The target was the DprA winged helix domain-containing protein from the Terrabacteria group.

Target sequence, possibly a single domain: MYIMLTKCEFGWTEDEMKRVKEDWRAGVPIEETAAALERPALEVFLLIVDLCERGILKERKGSIYGDKAKCG

Starting antibody Fv, with heavy (HC) and light (LC) chains each numbered sequentially: VH: EVKLQQSGAELVKPGASVKLSCTASGFTLTNINIHWVKQRPGQGLEWIGRIFTAYGDIKYDPKFQGKATITVDMYSNIAYLRLTSLTSEDTAVYYCGRWYQAGTGNLWGAGTTVTVSS VL: DIELTQSPSSVPVTLGESVSISCRSSTSLQYTPSRNLLYWFLQRPGQSPQLLIYYASNRASGVSDRFSGSGSGTDFTLRISRVEAGDFGVYYCLQDRGLPLTFGSGTKLEIK

Predicted structure:
């Protein structure tokens, strides 16, 4: 039997979930959200997939790359 | 008992290089941001750069490109700042820091004093 | 580079008084509709800096509620109520909206 994602942490606090939802809706790249929450981008992506499957989040323009980035 | 422990004071000659260390104690350098900050005697704070360890993503202030190199050793749990071609302008205290917005309070090392003397 | 102008450069304060410190940015620090990428730090004499406020108005863990941050866009304020002996030092604002990250020049809080 193969079990995927055995090195991922799936637990999220309410504050972390709120931040991911806000950033996703605002067009923030998931790598920036990952850095801000100090979580791997893979774990942020998995949460977004789960929330989309539950109907809490929707697909967005720019997908994981978003349409907002830091100047510089 | 979470700490960032910085290496001891350095007295170096102009033109030399120095490698400063910042050891994480009580946590691992996995998936964190480590910043480096310079403070010249009697002066304010100056951001050098930072690394996000999940991707090895490093950002520098352009003023420090070529002067500073930020690295991390995940096995020893140490972040490094290497400074090259030292001049008197590099005499300063160098801090490593982690300011964590979603959790516990900030973590700053005590600083490493680098003195460049002719 | 984004410039942060702090004022005043120093302010003498009597214990128990309240004081406000200003940080003004050369460009907007707003990143999302609700988030401004502005931090406040305190550096006490002989010590490393300490984070007080993140995202303009959120207190860091363990920071007294005597500290409050406010402002949006380009104008930010740190208010310190009922100043205590441990509050003296230099206060710095820092922006993370643009690269490179930049600190303000500092505001020194001194005993009057």
């Amino acid at each position: 039997m193969y079990i995927m994602l055995t090195k991922c942490e799936f637990g999220w606090t309410e504050d972390e979930m709120k931040r991911v939802k806000e950033d996703w809706r605002a067009g923030v790249p998931i790598e920036e959200t990952a850095a801000a929450l100090e979580r791997p981008a893979l774990e942020v992506f998995l949460l977004i997939v789960d929330l989309c499957e539950r109907g809490i989040l929707k697909e967005r323009k720019g997908s994981i790359y978003g349409d907002k980035a830091k100047c510089g | 008992e979470v700490k960032l422990q910085q290496s001891g004071a350095e007295l170096v000659k102009p033109g030399a290089s120095v490698k400063l260390s910042c050891t994480a104690s009580g946590f691992t350098l996995t998936n964190i941001n480590i910043h480096w900050v310079k403070q010249r005697p009697g002066q304010g704070l100056e951001w050098i750069g930072r690394i996000f360890t999940a991707y090895g993503d490093i950002k520098y202030d352009p003023k420090f490109q070529g002067k500073a190199t930020i690295t991390v050793d995940m096995y020893s749990n140490i972040a490094y700042l290497r400074l090259t071609s030292l001049t008197s302008e590099d005499t300063a205290v160098y801090y490593c820091g982690r300011w964590y917005q979603a959790g516990t309070g900030n973590l700053w090392g005590a600083g490493t004093t680098v003195t460049v003397s002719s | 580079d984004i410039e942060l102008t702090q004022s005043p450069s120093s302010v003498p304060v009597t214990l128990g008084e309240s004081v406000s410190i200003s940080c003004r940015s050369s460009t907007s620090l707003q990143y999302t509709p609700s988030r401004n990428l502005l931090y406040w730090f305190l550096q006490r004499p002989g010590q490393s800096p300490q984070l007080l406020i993140y995202y303009a108005s959120n207190r860091a863990s363990g920071v007294s509620d005597r500290f409050s941050g406010s402002g949006s866009g380009t104008d930010f304020t740190l208010r310190i109520s009922r100043v205590e002996a441990g509050d003296f030092g230099v206060y710095y604002c820092l922006q993370d909206r643009g690269l490179p990250l930049t600190f303000g020049s500092g505001t020194k809080l001194e005993i009057k």

All structures and binding outcomes here were predicted by computation, and none was measured.

## Candidate 1

LC Asp96Tyr removed an aspartate that held target Lys70 through a salt bridge and a backbone hydrogen bond. Computed binding went down sharply, so the starting design remained the current lead. The complex could not be modelled reliably, but losing the charge pair was a plausible cause.

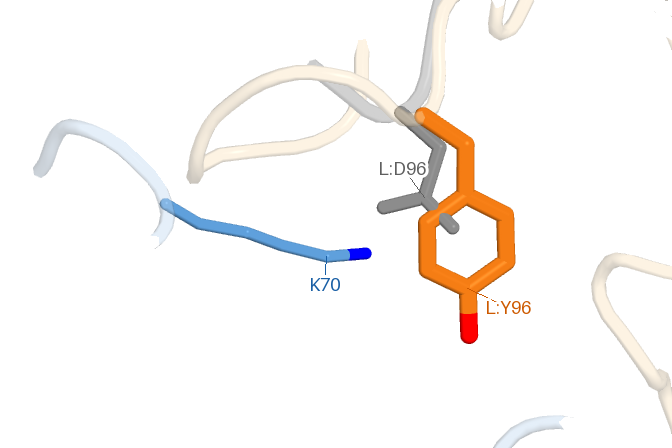
LC Asp96Tyr overlaid on the lead's pose, with the old side chain in gray, the new one in orange and target Lys70 in blue. In every panel, a dashed line is a polar contact in that particular model; only those that persist from model to model count as bonds in the text.

## Candidate 2

HC Asn31His changed a residue resting against target Pro40. The mutation was predicted to weaken binding and was dropped. Its contacts were uncertain, though a ring may have fitted poorly beside the proline.

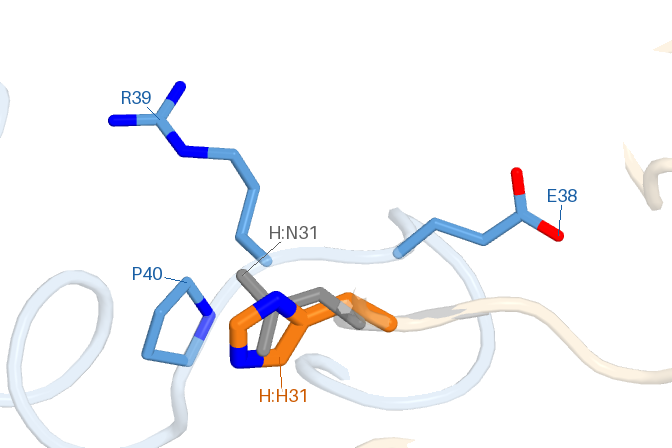
HC Asn31His beside target Glu38, Arg39 and Pro40.

## Candidate 3

HC Tyr55Arg + HC Tyr100Met replaced two tyrosines. The first touched target Ala41 and hydrogen-bonded to its backbone, and the second lay against target Glu38. Predicted binding was greatly reduced. No dependable structure emerged, and the loss could not be assigned to either mutation.

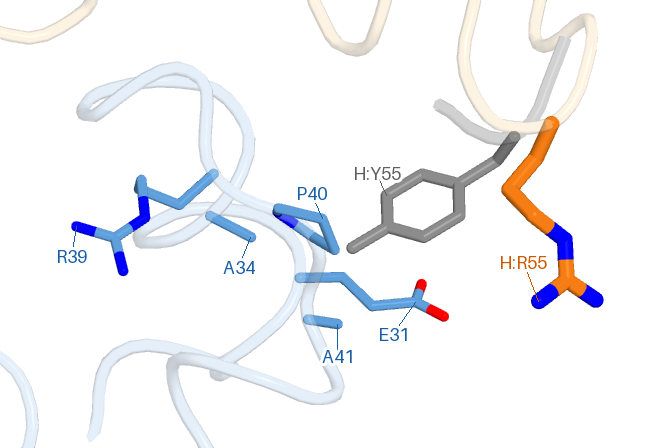
HC Tyr55Arg overlaid on the lead's pose near target Glu31, Pro40 and Ala41.

## Candidate 4

HC Asn31His + LC Thr32Phe altered residues touching target Pro40 and Ala26, respectively. The pair was predicted to be damaging, and its placement was unresolved. Since HC Asn31His had been unfavorable alone, the phenylalanine's effect stayed unclear.

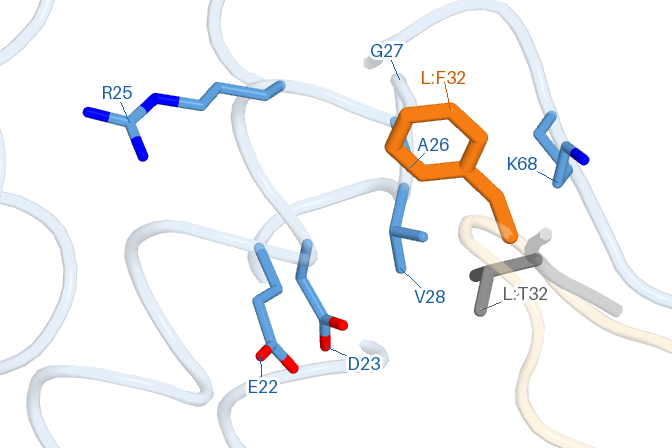
LC Thr32Phe overlaid on the lead's pose near target Glu22, Ala26 and Val28.

## Candidate 5

HC Asn31Tyr put a larger aromatic residue where asparagine met target Pro40. Computed binding went down. There was no trustworthy model, but the histidine and tyrosine results together suggested that bulky rings suited this site poorly.

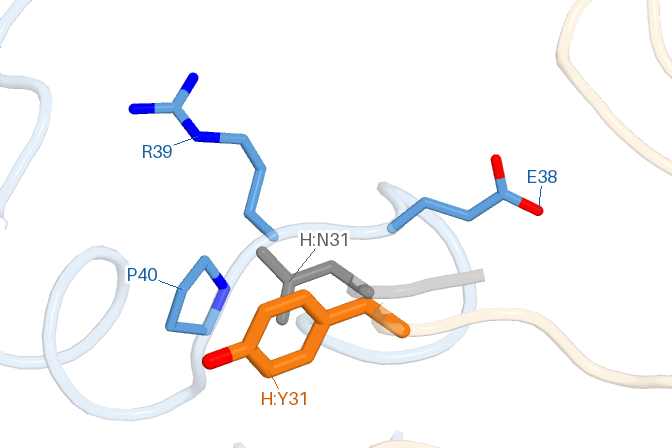
HC Asn31Tyr beside target Glu38, Arg39 and Pro40.

## Candidate 6

HC Phe52Arg + LC Tyr31Arg exchanged two aromatic residues for charged ones. The phenylalanine covered target Ala34 and Ala35, while the tyrosine touched target Val28, Lys68 and Lys70 and hydrogen-bonded to Glu32. Predicted binding fell steeply. The new contacts could not be established, although arginine seemed a poor match for the nonpolar alanine patch.

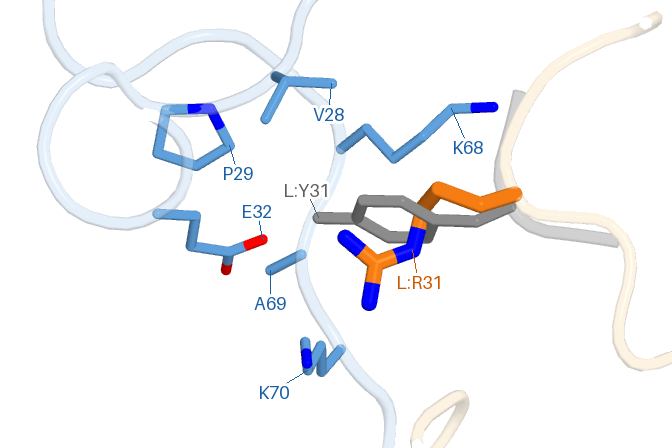
LC Tyr31Arg overlaid on the lead's pose near target Val28, Glu32, Lys68 and Lys70.

## Candidate 7

HC Phe52Ser + HC Ala102Ser removed the ring over target Ala34 and Ala35 and changed an alanine with no lasting target contact. This was predicted to weaken binding greatly. Lost nonpolar packing was the likelier cause, though no reliable structure supported that reading.

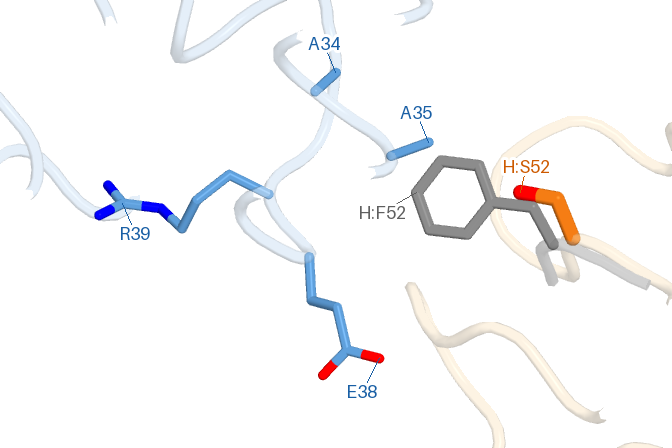
HC Phe52Ser overlaid on the lead's pose near target Ala34 and Ala35.

## Candidate 8

HC Tyr100Leu + LC Tyr55Trp replaced one tyrosine touching target Glu38 and another hydrogen-bonded to target Arg19. Predicted binding was reduced, and the binding geometry was uncertain. Tryptophan lacks the hydroxyl that probably engaged the arginine, but neither mutation was tried alone.

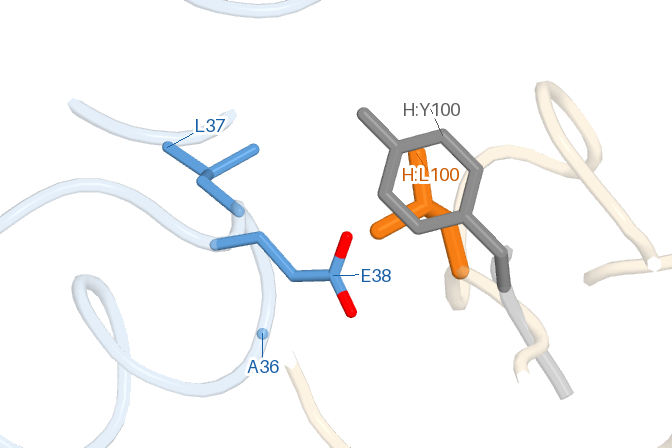
HC Tyr100Leu beside target Ala36, Leu37 and Glu38.

## Candidate 9

HC Asn33Asp + LC Arg97Trp changed an asparagine hydrogen-bonded to the backbone of target Ala35 and an arginine that grazed target Ala69, Lys70 and Cys71. Computed binding dropped markedly, leaving the starting design as the current lead. With no clear model, either aspartate's inability to donate a side-chain hydrogen bond or tryptophan's bulk could have been responsible.

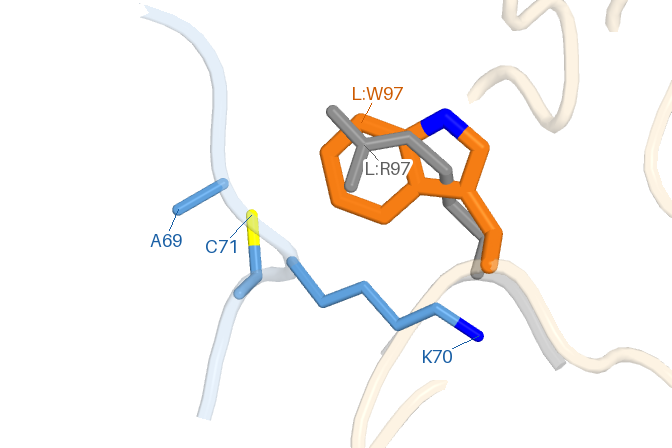
LC Arg97Trp overlaid on the lead's pose near target Ala69, Lys70 and Cys71.

## Candidate 10

In LC Tyr31Arg + LC Arg35Tyr, the outgoing tyrosine contacted target Val28, Glu32, Lys68 and Lys70. The outgoing arginine formed salt bridges with target Glu22 and Asp23 but also pressed against the positively charged target Arg19. Computed binding went up, and this candidate became the current lead.

LC Arg31 touched target Val28 and formed salt bridges with Glu32 and Asp67, while LC Tyr35 lay against target Arg19 and Glu22. LC Thr32 and Pro33 gained contacts with target Glu22, although LC Asp96 and Leu99 lost their bonds to target Lys70 and Cys71. Relieving the repulsion beside target Arg19 may have let the loop settle against that helix.

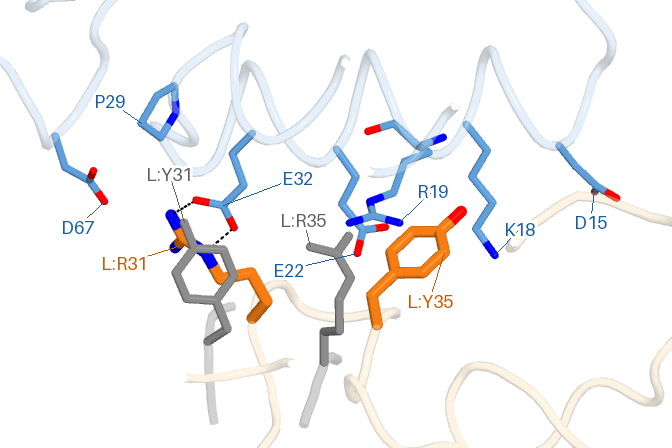
LC Tyr31Arg + LC Arg35Tyr with target Arg19, Glu22, Glu32 and Asp67.

## Candidate 11

LC Tyr35Arg restored arginine where tyrosine now touched target Arg19 and Glu22. The reversal was predicted to be severely damaging, so tyrosine stayed. Although it gave no dependable structure, it isolated LC position 35 and supported the idea that a neutral ring suited this site better than a positive charge.

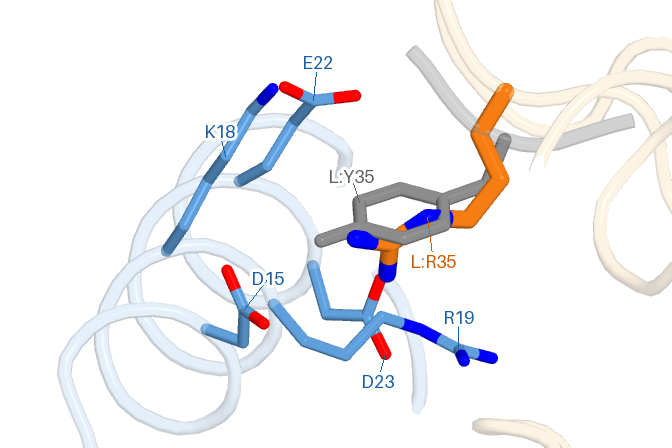
LC Tyr35Arg overlaid on the lead's pose near target Arg19, Glu22 and Asp23.

## Candidate 12

HC Ala102Arg + LC Tyr35Asn changed an alanine without a consistent partner and the tyrosine on target Arg19 and Glu22. Predicted binding was much reduced, and the contacts were unresolved. Asparagine may have been too small to replace the ring, or the added arginine may have interfered.

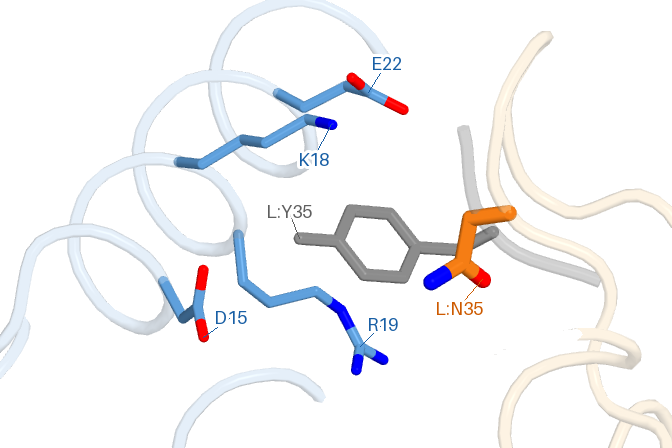
LC Tyr35Asn overlaid on the lead's pose near target Lys18, Arg19 and Glu22.

## Candidate 13

HC Phe52Ser, on its own, removed the ring lying across target Ala34, Ala35 and Glu38. Computed binding went down, and phenylalanine was kept. Serine made no persistent target contact, suggesting that the patch needed a large nonpolar partner.

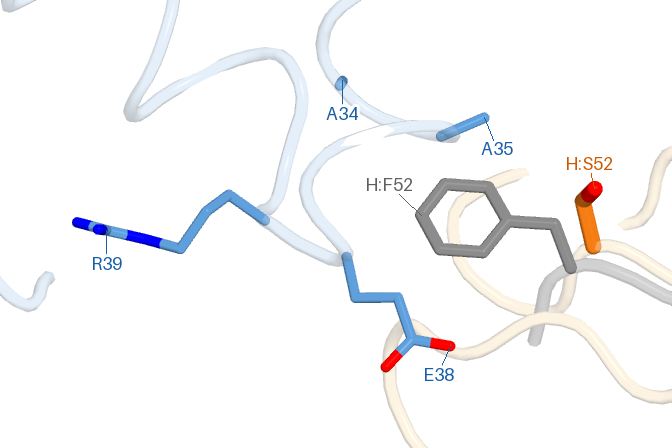
HC Phe52Ser with target Ala34, Ala35 and Glu38.

## Candidate 14

HC Phe52Arg + HC Tyr100Ser replaced the phenylalanine on target Ala34, Ala35 and Glu38 and the tyrosine on target Glu38. The pair was predicted to weaken binding and was set aside.

The antibody shifted, with HC Arg52 against target Ala35 and Ala36 and HC Ser100 against target Leu37 and Glu38. HC Gln101 gained a backbone hydrogen bond to target Ala36, but packing contacts with target Val28, Pro40 and Ala41 were lost. The rearrangement apparently cost more than it supplied.

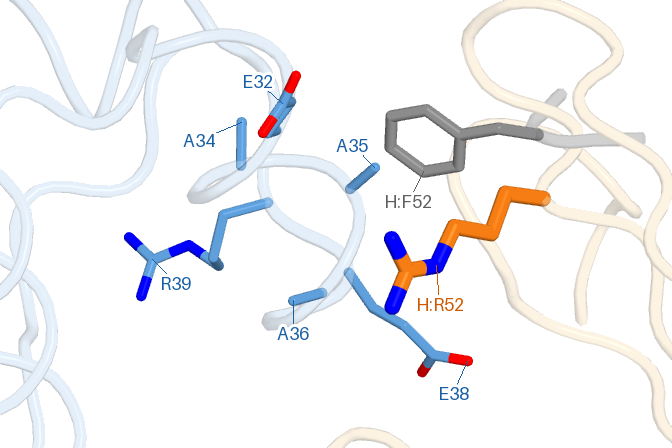
HC Phe52Arg with target Ala34, Ala35, Ala36 and Glu38.

## Candidate 15

LC Pro33His + LC Ser34Gln altered two neighbors of target Glu22. Proline rested against it, and serine hydrogen-bonded to it through both backbone and side chain. Computed binding fell sharply, and the current lead stood. The pose was unreliable, but the larger residues may have disturbed a closely fitted turn.

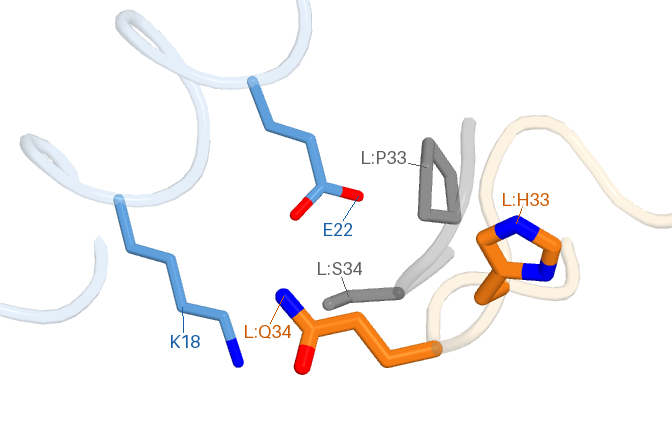
LC Pro33His + LC Ser34Gln overlaid on the lead's pose near target Lys18 and Glu22.

## Candidate 16

HC Ile32Ala + LC Arg31Tyr shortened an isoleucine touching target Glu38 and removed the arginine that touched target Val28 and paired with Glu32 and Asp67. Predicted binding was improved, and both mutations entered the current lead.

HC Ala32 only brushed target Glu38, which gained a hydrogen bond from HC Asn33. LC Tyr31 again met target Val28, Lys68 and Lys70, with hydrogen bonds to Glu32 and Lys68, and LC Asp96 recovered its bonds to target Lys70. Either the rebuilt LC contacts or the extra room near target Glu38 could have explained the gain.

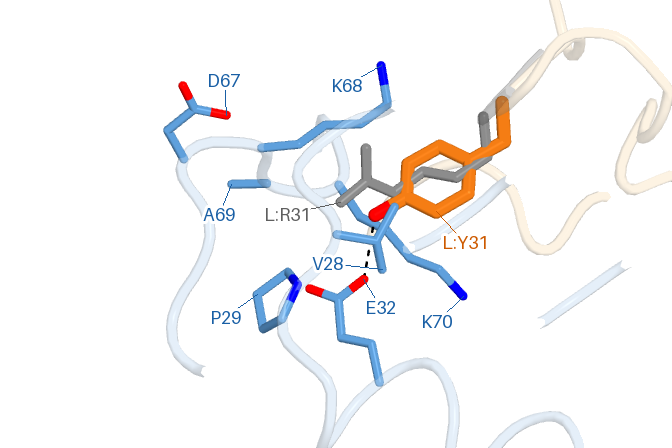
LC Arg31Tyr with target Val28, Glu32, Asp67, Lys68 and Lys70.

## Candidate 17

HC Tyr100Gly removed a side chain that lay against target Leu37 and Glu38 and hydrogen-bonded to the Leu37 backbone. The mutation was predicted to strengthen binding and was carried forward.

Glycine itself made little contact, but HC Gln101 now touched target Ala36, HC Ala102 formed a backbone hydrogen bond with that alanine, and HC Thr104 hydrogen-bonded to target Glu38. LC Tyr31 and Thr32 lost their packing against target Lys70 and Ala26, respectively. Glycine's small size and flexibility probably let the rest of the HC loop approach the target.

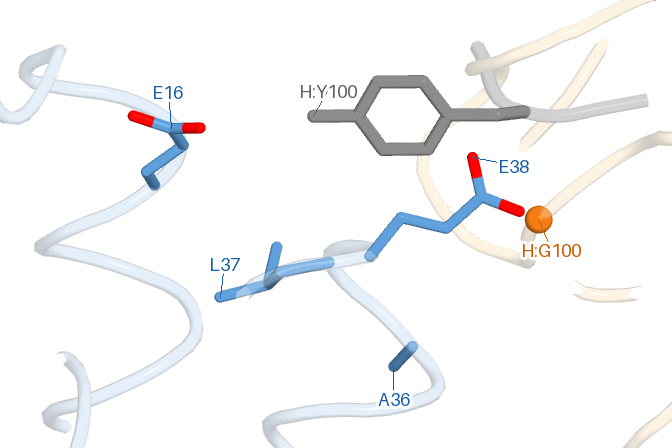
HC Tyr100Gly beside target Ala36, Leu37 and Glu38.

## Candidate 18

HC Arg98Ser + LC Asp96Glu changed the salt-bridge partners of target Glu38 and Lys70, respectively. The pair was predicted to be highly damaging and was not kept. Serine scarcely reached target Glu38, and glutamate held no stable contact despite retaining the negative charge. Losing both bridges was the likely cause, though their shares could not be separated.

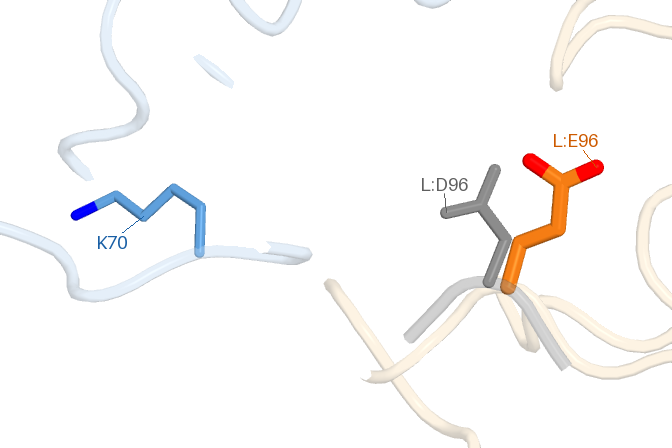
LC Asp96Glu with target Lys70.

## Final design

Candidate 17 was the best overall, with far better predicted binding than the start and a moderately confident modelled interface. It differed from the start by HC Ile32Ala + HC Tyr100Gly + LC Arg35Tyr.

Final sequence: VH: EVKLQQSGAELVKPGASVKLSCTASGFTLTNANIHWVKQRPGQGLEWIGRIFTAYGDIKYDPKFQGKATITVDMYSNIAYLRLTSLTSEDTAVYYCGRWGQAGTGNLWGAGTTVTVSS VL: DIELTQSPSSVPVTLGESVSISCRSSTSLQYTPSYNLLYWFLQRPGQSPQLLIYYASNRASGVSDRFSGSGSGTDFTLRISRVEAGDFGVYYCLQDRGLPLTFGSGTKLEIK

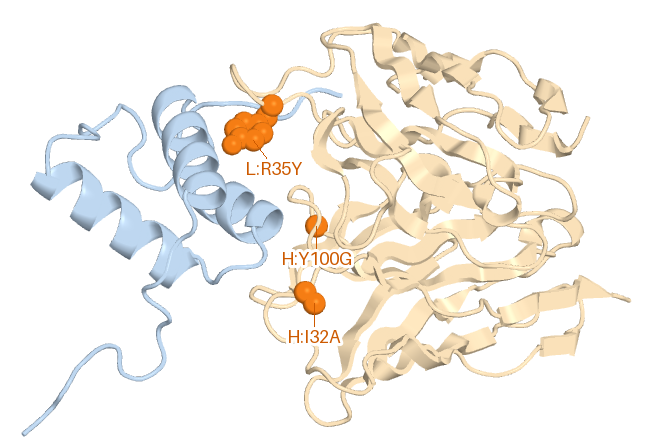
The final complex, with the target in pale blue, the binder in pale orange and side chains that differ from the start as orange spheres.

Along target Ala34 to Ala41, the predictions favored a nonpolar ring at HC 52, asparagine over bulky rings at HC 31, and glycine at HC 100, which appeared to bring neighboring residues within reach. HC Asn33 and Tyr55 supplied hydrogen bonds and HC Arg98 paired with target Glu38, although these residues, like the one at HC 32, were changed only in combinations.

On the LC side, the predictions favored a neutral aromatic at position 35 against target Arg19 and Glu22. Paired mutations also supported the compact LC Pro33 and Ser34 turn, tyrosine at LC 31 and a short acidic side chain at LC 96 for target Lys70. The predictions argued against placing a positive charge at LC 35, uncovering target Ala34 and Ala35, or giving up the salt bridges to target Glu38 and Lys70 together.